# Refining a minibinder against a Roadblock/LAMTOR2 protein

The target was a Roadblock/LAMTOR2 domain-containing protein from Enterobacterales, possibly just one domain of it. Its site combined a helical surface, rich in small and nonpolar side chains, with a neighboring acidic loop. The binder, 89 residues long, lay against it with two helices.

Target sequence: MTSILPFAIEDAGTLSTELSQQIQQLLLEFARNHPVMGELLVATADGYEVAAVLKEEDPGRLHKIAAMTSSLLGVGAAMLNEIDAGGQKAITVEGERDNILLWQVATQRFPLCLTVVASAQEPLGQLFWLLRQLAAAIAEICHAQPDLPPSQEYYYE

Starting binder: MRNYTPGEERELRRAAIEKLRFRIAAYKEVIEMLGEAYDAIAAQRIDPGDYGAVDAQRKLLAIVAAERAKVKGRLRDTQRALAREERLL

Co-folded model of the target and the binder:
Amino acid sequence: MTSILPFAIEDAGTLSTELSQQIQQLLLEFARNHPVMGELLVATADGYEVAAVLKEEDPGRLHKIAAMTSSLLGVGAAMLNEIDAGGQKAITVEGERDNILLWQVATQRFPLCLTVVASAQEPLGQLFWLLRQLAAAIAEICHAQPDLPPSQEYYYE
Amino acid sequence: MRNYTPGEERELRRAAIEKLRFRIAAYKEVIEMLGEAYDAIAAQRIDPGDYGAVDAQRKLLAIVAAERAKVKGRLRDTQRALAREERLL
Repeated sequence: MTSILPFAIEDAGTLSTELSQQIQQLLLEFARNHPVMGELLVATADGYEVAAVLKEEDPGRLHKIAAMTSSLLGVGAAMLNEIDAGGQKAITVEGERDNILLWQVATQRFPLCLTVVASAQEPLGQLFWLLRQLAAAIAEICHAQPDLPPSQEYYYE
Repeated sequence: MRNYTPGEERELRRAAIEKLRFRIAAYKEVIEMLGEAYDAIAAQRIDPGDYGAVDAQRKLLAIVAAERAKVKGRLRDTQRALAREERLL
């Protein structure tokens, strides 16, 4: 398989650089406005990192979370399929110190996973509400048009 | 498309190689974790007369083994990509 350029090979199997940068900016803005969200990661179904907001710069940890969550979602989807429970929406792993929330983001290009690592002291209901909003915003970017209409116009109805 | 200097091209390739190496390490860890999960499930003591529990164990083992095989495939593909990038450096 011939790639266009050596630097584009990683992008050929994932999102474009521009799309990844848009998602990265969205994550940064969301984290700034909602510190309760903790750490944020968007990755492909194969565990390729797309964008992240982490407390510390740690590439090993970043890729490890991406790969682990990819496999957890794979097992979860297979379990749901086994019992004919429909498509997978989310997984929550509750720990003593942190909770990990995994949310499927349906896109036209390929599935993305939004992962949140937040303190166990944060209320899960608040995190789910924010995570749903963030996932919807990511999906909007992935369906992007040059003149993306403001999503807030829907709330005037 | 942007034109890069040879120095910029080399730095972008080094960054890509770094990402591939981290992915390889992460996939290896996940493969080990799935193997441990498989062994833990297989070691569960189940009443052989409880057909539902026996069937559930078999299905879960198959699911975990299938996921482990998928990650092994991703590891192999990533290792090939790394070798190619290292040759171009």

However plausible they look, all structures and binding effects here were computed, not measured. Each step mutated the working design, meaning the best binder so far, and was judged against it. Mutated residues always belonged to the binder.

## Step 1. Positions 22 and 85

The first variant had leucine in place of Phe22 and asparagine in place of Glu85. Phe22, on the first helix, rested against the target's Pro59, Gly60 and His63, while Glu85, on the second, grazed its Pro6 and Ile9.

Relative to the working design, the pair made the predicted interaction neither stronger nor weaker, and was set aside. Leucine missed Gly60 but kept the other two contacts, which may have been enough.

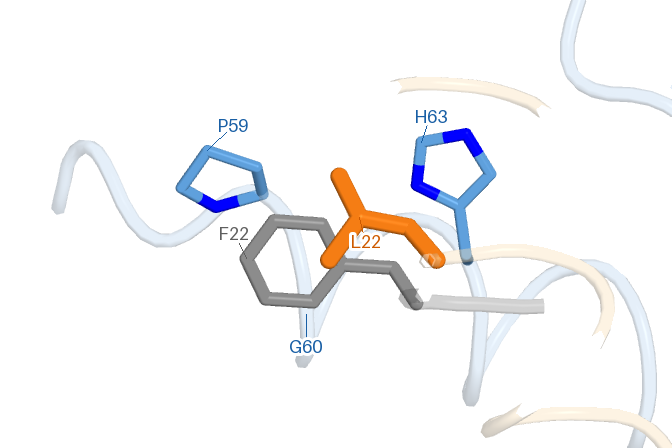
Leucine in place of Phe22 near target Pro59, Gly60 and His63, with the old side chain gray, the new one orange and target residues blue. Throughout, dashed lines are the polar contacts of just the one model drawn; the text counts only contacts that most of the models share.

## Step 2. Position 27

Phenylalanine went in place of Tyr27, a first-helix residue that touched target Ala67 and hydrogen-bonded to the backbone of target Asp46.

The prediction was a better binder, which became the working design. Phe27 gave up the hydrogen bond, kept Ala67 and added target Tyr48. Without a hydroxyl to accommodate, the ring probably settled more comfortably between them.

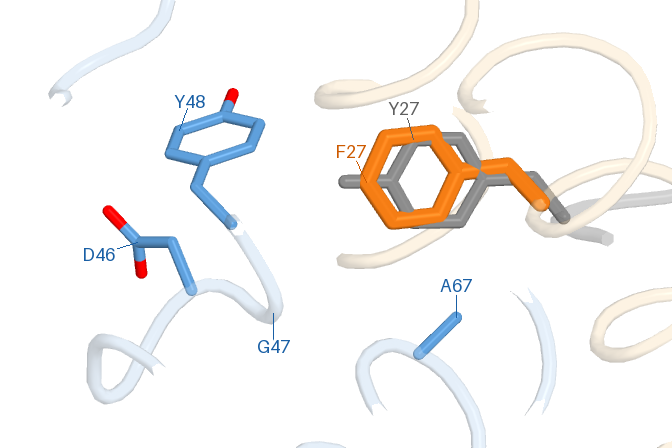
Phenylalanine in place of Tyr27, with target Asp46, Gly47, Tyr48 and Ala67.

## Step 3. Position 22

Alanine was tried in place of Phe22, whose ring covered target Pro59, Gly60 and His63.

Assessed against the target, this variant showed a loss in computed affinity and was dropped. Alanine reached only His63, suggesting that a methyl group was too small for a patch that leucine could still span.

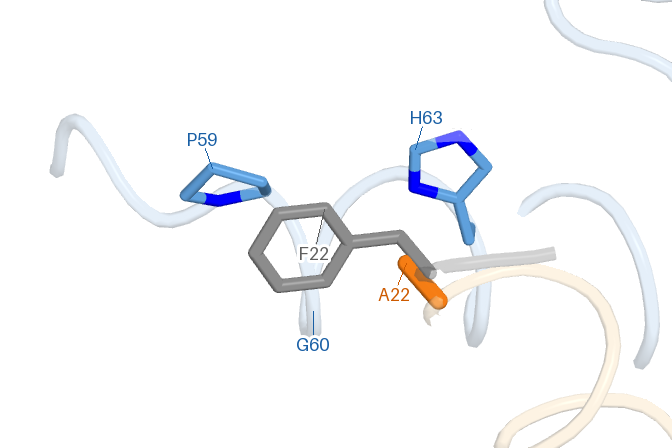
Alanine in place of Phe22, with target Pro59, Gly60 and His63.

## Step 4. Positions 16 and 22

This step put leucine in place of Ala16 and tyrosine in place of Phe22. Ala16, on the first helix, had no steady partner, and Phe22 lay on target Pro59, Gly60 and His63.

So mutated, the binder was expected to bind more strongly, and both changes were carried forward. Leu16 reached target Ile9 and Asp11, while Tyr22 kept the old ring's contacts. The binder also shifted, bringing its Glu9 against target Ile9. The added packing offered a likely explanation, though this step alone could not separate the mutations.

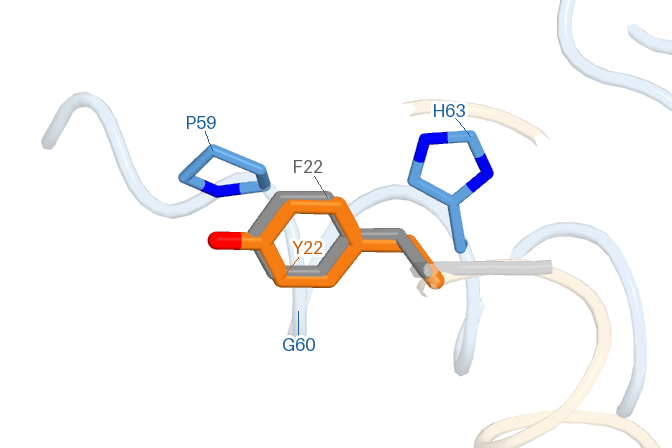
Tyrosine in place of Phe22, with target Pro59, Gly60 and His63.

## Step 5. Positions 1 and 22

Histidine went in place of Met1, a loop residue without steady target contact, and phenylalanine in place of Tyr22, which touched target Pro59, Gly60 and His63.

The modelled interaction was about as strong as that of the working design, which stayed. His1 found no lasting partner, and Phe22 held the same three contacts. The hydroxyl therefore seemed dispensable, pointing to Leu16 as the main source of the previous gain.

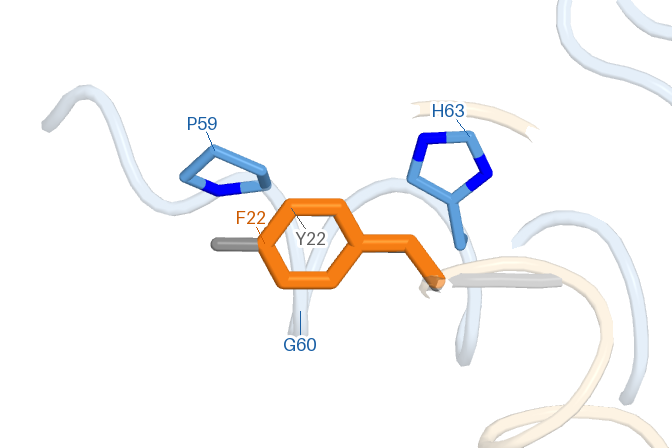
Phenylalanine in place of Tyr22, with target Pro59, Gly60 and His63.

## Step 6. Positions 13 and 23

The first helix received threonine in place of Arg13 and histidine in place of Arg23. Arg13 only brushed target Ile9, whereas Arg23 formed salt bridges with the target's Asp11 and Glu49 and leaned on its Tyr48.

The result was a far worse predicted binder, and it was discarded. Thr13 had no steady contact, and His23 touched target Tyr48 and His63 without either salt bridge. The binder shifted: its Glu29 met target Lys64, but its Glu9 left target Ile9 and its Leu16 left target Asp11. Histidine, shorter and mostly uncharged, probably suited the acidic pair poorly, although Thr13 may have contributed.

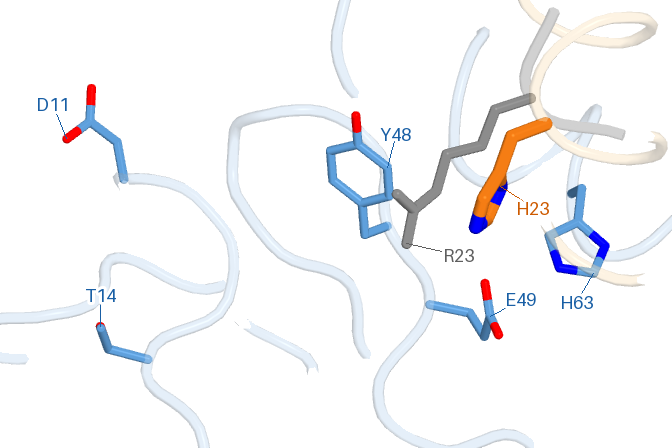
Histidine in place of Arg23, with target Asp11, Tyr48, Glu49 and His63.

## Step 7. Position 1

Histidine in place of Met1, which had no stable hold on the target, was now tested alone.

The variant showed essentially no change in computed affinity and was not kept. His1 skimmed target Thr2, and binder Arg13 gained a hydrogen bond to the backbone of target Ala8. These peripheral contacts apparently added little.

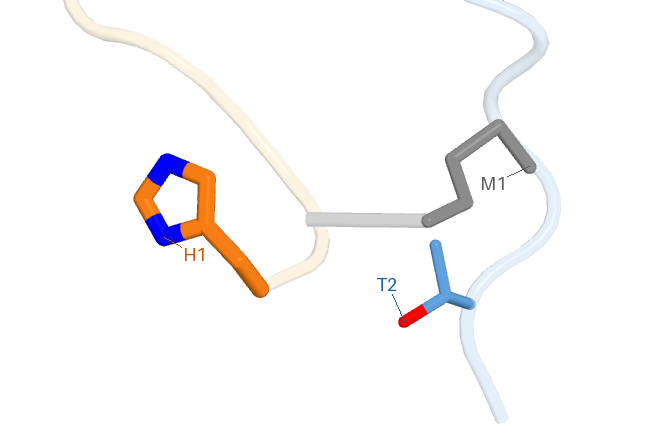
Histidine in place of Met1 near target Thr2, with the old binder laid onto the new pose.

## Step 8. Positions 9 and 22

Next came tryptophan in place of Glu9 and glutamine in place of Tyr22. Glu9, early in the first helix, touched target Ile9, and Tyr22 covered target Pro59, Gly60 and His63.

With these mutations the binder was predicted to bind less strongly, so neither was adopted. Trp9 still touched Ile9, but Gln22 retained only His63. The resemblance to alanine in step 3 suggested that lost packing at position 22 mattered, without excluding a cost from tryptophan.

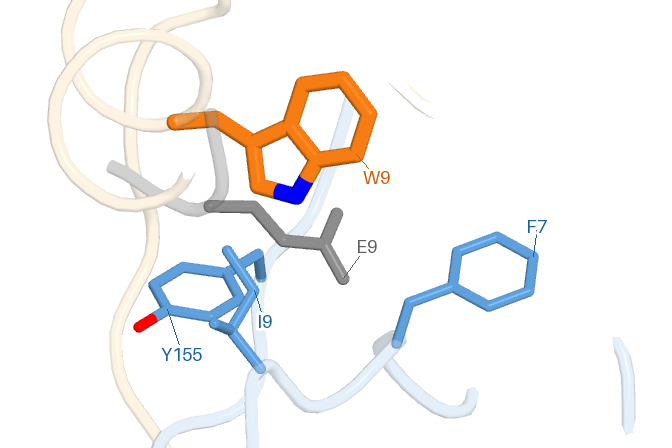
Tryptophan in place of Glu9, with target Phe7, Ile9 and Tyr155.

## Step 9. Positions 2 and 22

Proline went in place of Arg2, a loop residue with no regular target partner, and phenylalanine in place of Tyr22, over target Pro59, Gly60 and His63.

Together they neither strengthened nor weakened the computed interaction, and the working design stood. Pro2 made no steady contact and Phe22 preserved all three, again implying that either ring would serve.

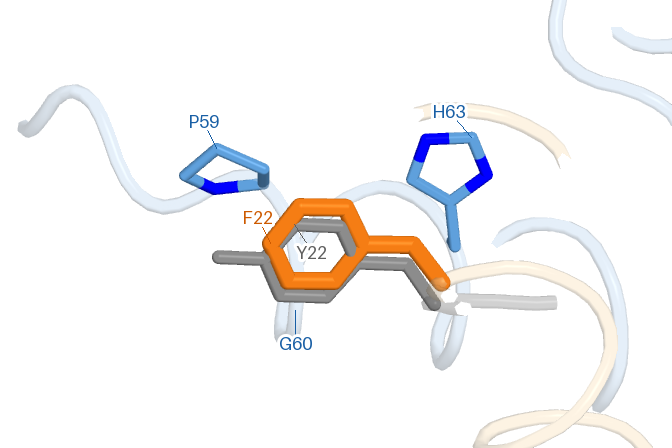
Phenylalanine in place of Tyr22, beside target Pro59, Gly60 and His63.

## Step 10. Positions 16 and 67

This variant carried valine in place of Leu16 and isoleucine in place of Glu67. Leu16 touched target Ile9 and Asp11. Glu67, on the second helix, lay against target Ser71 and Val75 and hydrogen-bonded to the serine.

The prediction was a much worse binder, which was rejected. Val16 had no steady contact, and Ile67 touched target Ser71 and Gly74 without the hydrogen bond. Binder Glu9 also lost target Ile9, and binder Ile63 lost target Met79. Valine's shorter reach and isoleucine's lack of a polar group could both have been costly.

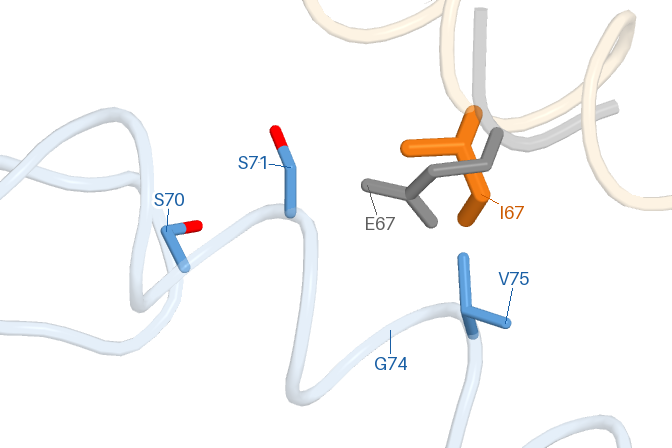
Isoleucine in place of Glu67, with target Ser70, Ser71, Gly74 and Val75.

## Step 11. Positions 16 and 22

Phenylalanine went in place of Leu16, which met target Ile9 and Asp11, and isoleucine in place of Tyr22, which met target Pro59, Gly60 and His63.

Against the target, the variant lost predicted affinity and was set aside. Phe16 kept leucine's partners and added target Glu10, and binder Ala26 gained target Lys64, while Ile22 missed Gly60. Contacts alone did not explain the loss, since leucine had also missed Gly60 in step 1. A bulky ring beside acidic residues, or isoleucine's branching near the backbone, may have fitted poorly.

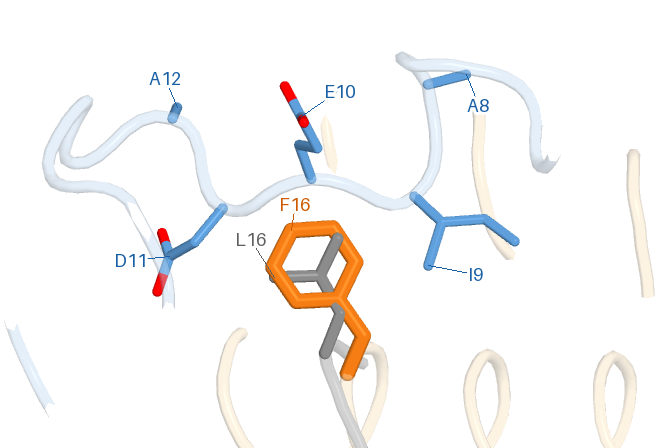
Phenylalanine in place of Leu16, with target Ile9, Glu10 and Asp11.

## Step 12. Positions 26 and 27

Two first-helix neighbors changed, with aspartate in place of Ala26 and tryptophan in place of Phe27. Ala26 sat against target His63, and Phe27 against target Tyr48 and Ala67.

Altered this way, the binder was expected to bind far less strongly and was dropped. It could not be placed reliably on the target, so its new contacts were unknown. Burying a charge, crowding in a larger ring, or both might have disrupted the fit.

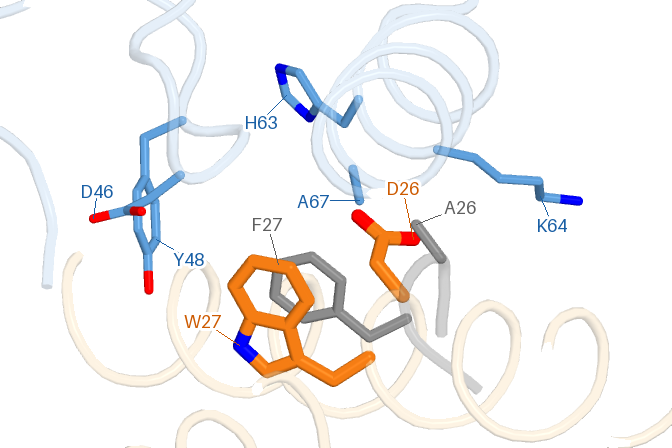
Aspartate in place of Ala26 and tryptophan in place of Phe27, with target Tyr48, His63 and Ala67.

## Step 13. Position 85

Asparagine was tried alone in place of Glu85, which by now had no consistent target contact.

The mutation left the predicted interaction about where it was, and the working design was retained. Asn85 only grazed target Ala8, so this position probably lay too near the edge to matter.

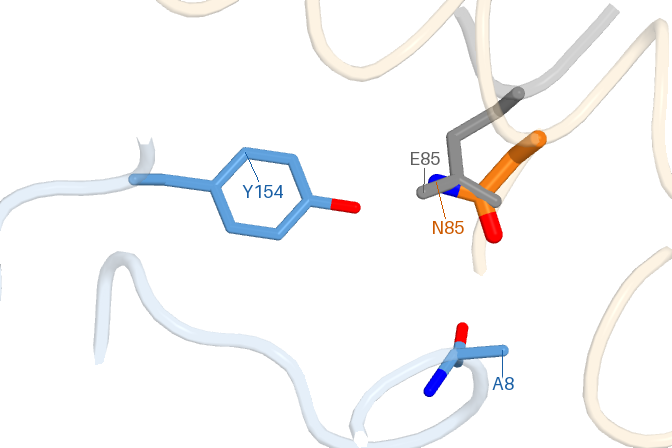
Asparagine in place of Glu85, with target Ala8 and Tyr154.

## Step 14. Positions 1 and 78

Histidine went in place of Met1, still without a steady partner, and asparagine in place of Thr78, a second-helix residue that lightly touched target Tyr48.

The computed outcome was a better binder, and both mutations entered the working design. His1 made no lasting contact, but Asn78 hydrogen-bonded to Tyr48. Because histidine alone had made no difference in step 7, the gain probably came from asparagine's amide reaching the tyrosine.

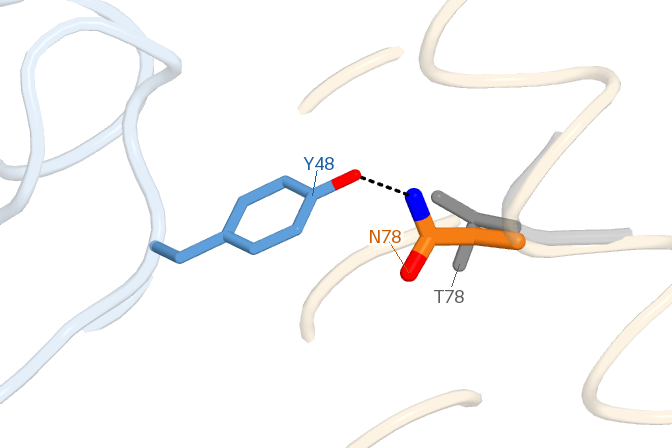
Asparagine in place of Thr78, with target Tyr48.

## Step 15. Positions 67 and 78

The second helix received histidine in place of Glu67 and methionine in place of Asn78. Glu67 hydrogen-bonded to target Ser71 and touched target Val75, while Asn78 bonded to target Tyr48.

This variant showed a large loss in modelled affinity and was discarded. His67 kept glutamate's contacts, and Met78 touched Tyr48 without a hydrogen bond. Binder Phe27 gained target Gly47, but binder Lys19 lost its salt bridge to target Glu49, and binder Arg74 its hydrogen bond to target Ser70. The thinner polar network was a plausible cause, though neither mutation could be singled out.

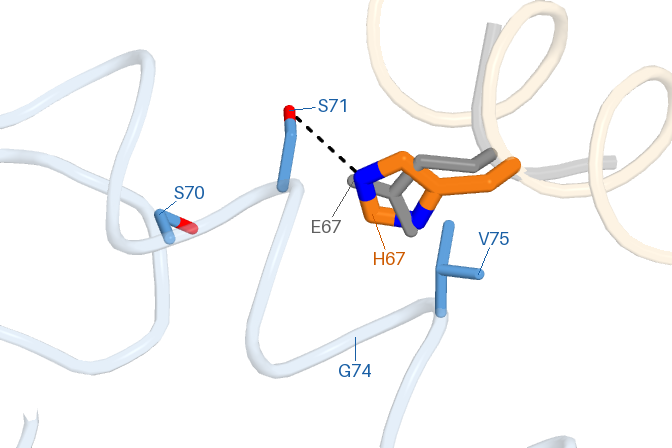
Histidine in place of Glu67, with target Ser70, Ser71, Gly74 and Val75.

## Step 16. Positions 16 and 22

Histidine went in place of Leu16, which lay on target Ile9 and Asp11, and methionine in place of Tyr22, which lay on target Pro59, Gly60 and His63.

The mutated binder was predicted to bind less strongly and was not kept. His16 merely brushed Asp11, and Met22 missed Gly60. Binder Leu12 and Arg23 gained target Phe7 and His63 respectively, but binder Lys19 lost its salt bridge to target Glu49. Losing that bridge and leucine's nonpolar packing may have outweighed the additions.

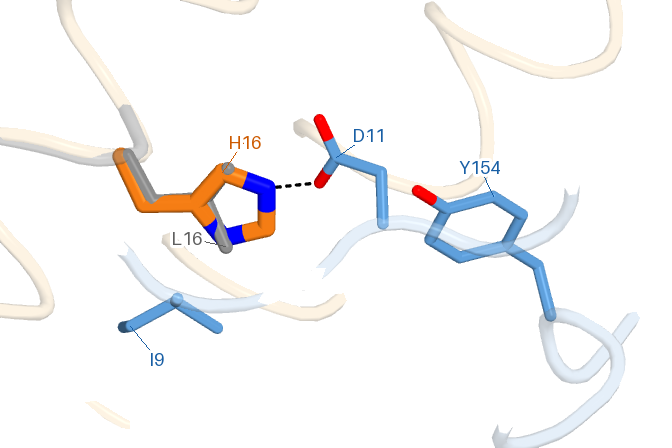
Histidine in place of Leu16 near target Ile9, Asp11 and Tyr154, with the old binder laid onto the new pose.

## The resulting design

The best design overall came from step 14. It had histidine in place of Met1, leucine in place of Ala16, tyrosine in place of Phe22, phenylalanine in place of Tyr27 and asparagine in place of Thr78. Its predicted binding was far better than the starting binder's, and its interface was modelled with confidence.

Final binder: HRNYTPGEERELRRALIEKLRYRIAAFKEVIEMLGEAYDAIAAQRIDPGDYGAVDAQRKLLAIVAAERAKVKGRLRDNQRALAREERLL

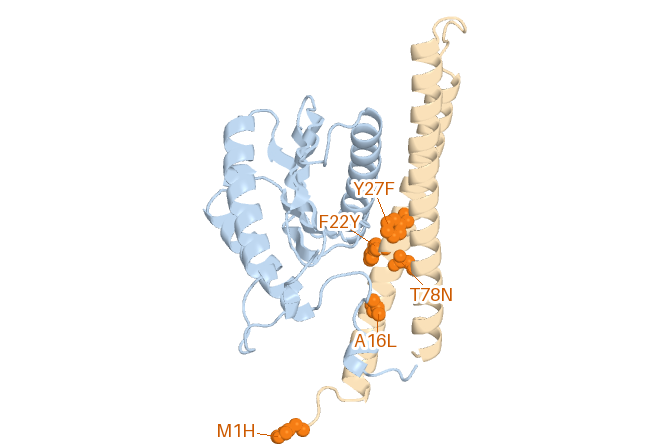
The whole final complex, with the target pale blue, the binder pale orange and side chains that differ from the start as orange spheres.

## What this target wanted from a binder

On the binder's first helix, the predictions favored well-sized packing groups: leucine at 16 against target Ile9, phenylalanine or tyrosine at 22 across target Pro59, Gly60 and His63, and phenylalanine at 27 against target Tyr48 and Ala67. They also favored matched polar partners: arginine at 23 for target Asp11 and Glu49, glutamate at 67 for target Ser71, and asparagine at 78 for target Tyr48.

Other modelled contacts went untested. Binder Val30, Met33 and Ile63 covered the target's nonpolar helical surface, while binder Lys19, Glu29, Lys59 and Arg74 formed salt bridges with target Glu49, Lys64, Glu82 and Asp46, respectively.

The predictions disfavored alanine at binder position 22 and gave little reason to alter 1, 2 or 85. Other warnings came from paired mutations, so individual blame remained uncertain. Every variant that replaced Leu16 fared worse, and the largest predicted losses came in those that replaced Arg23 or Glu67, or combined aspartate at 26 with tryptophan at 27.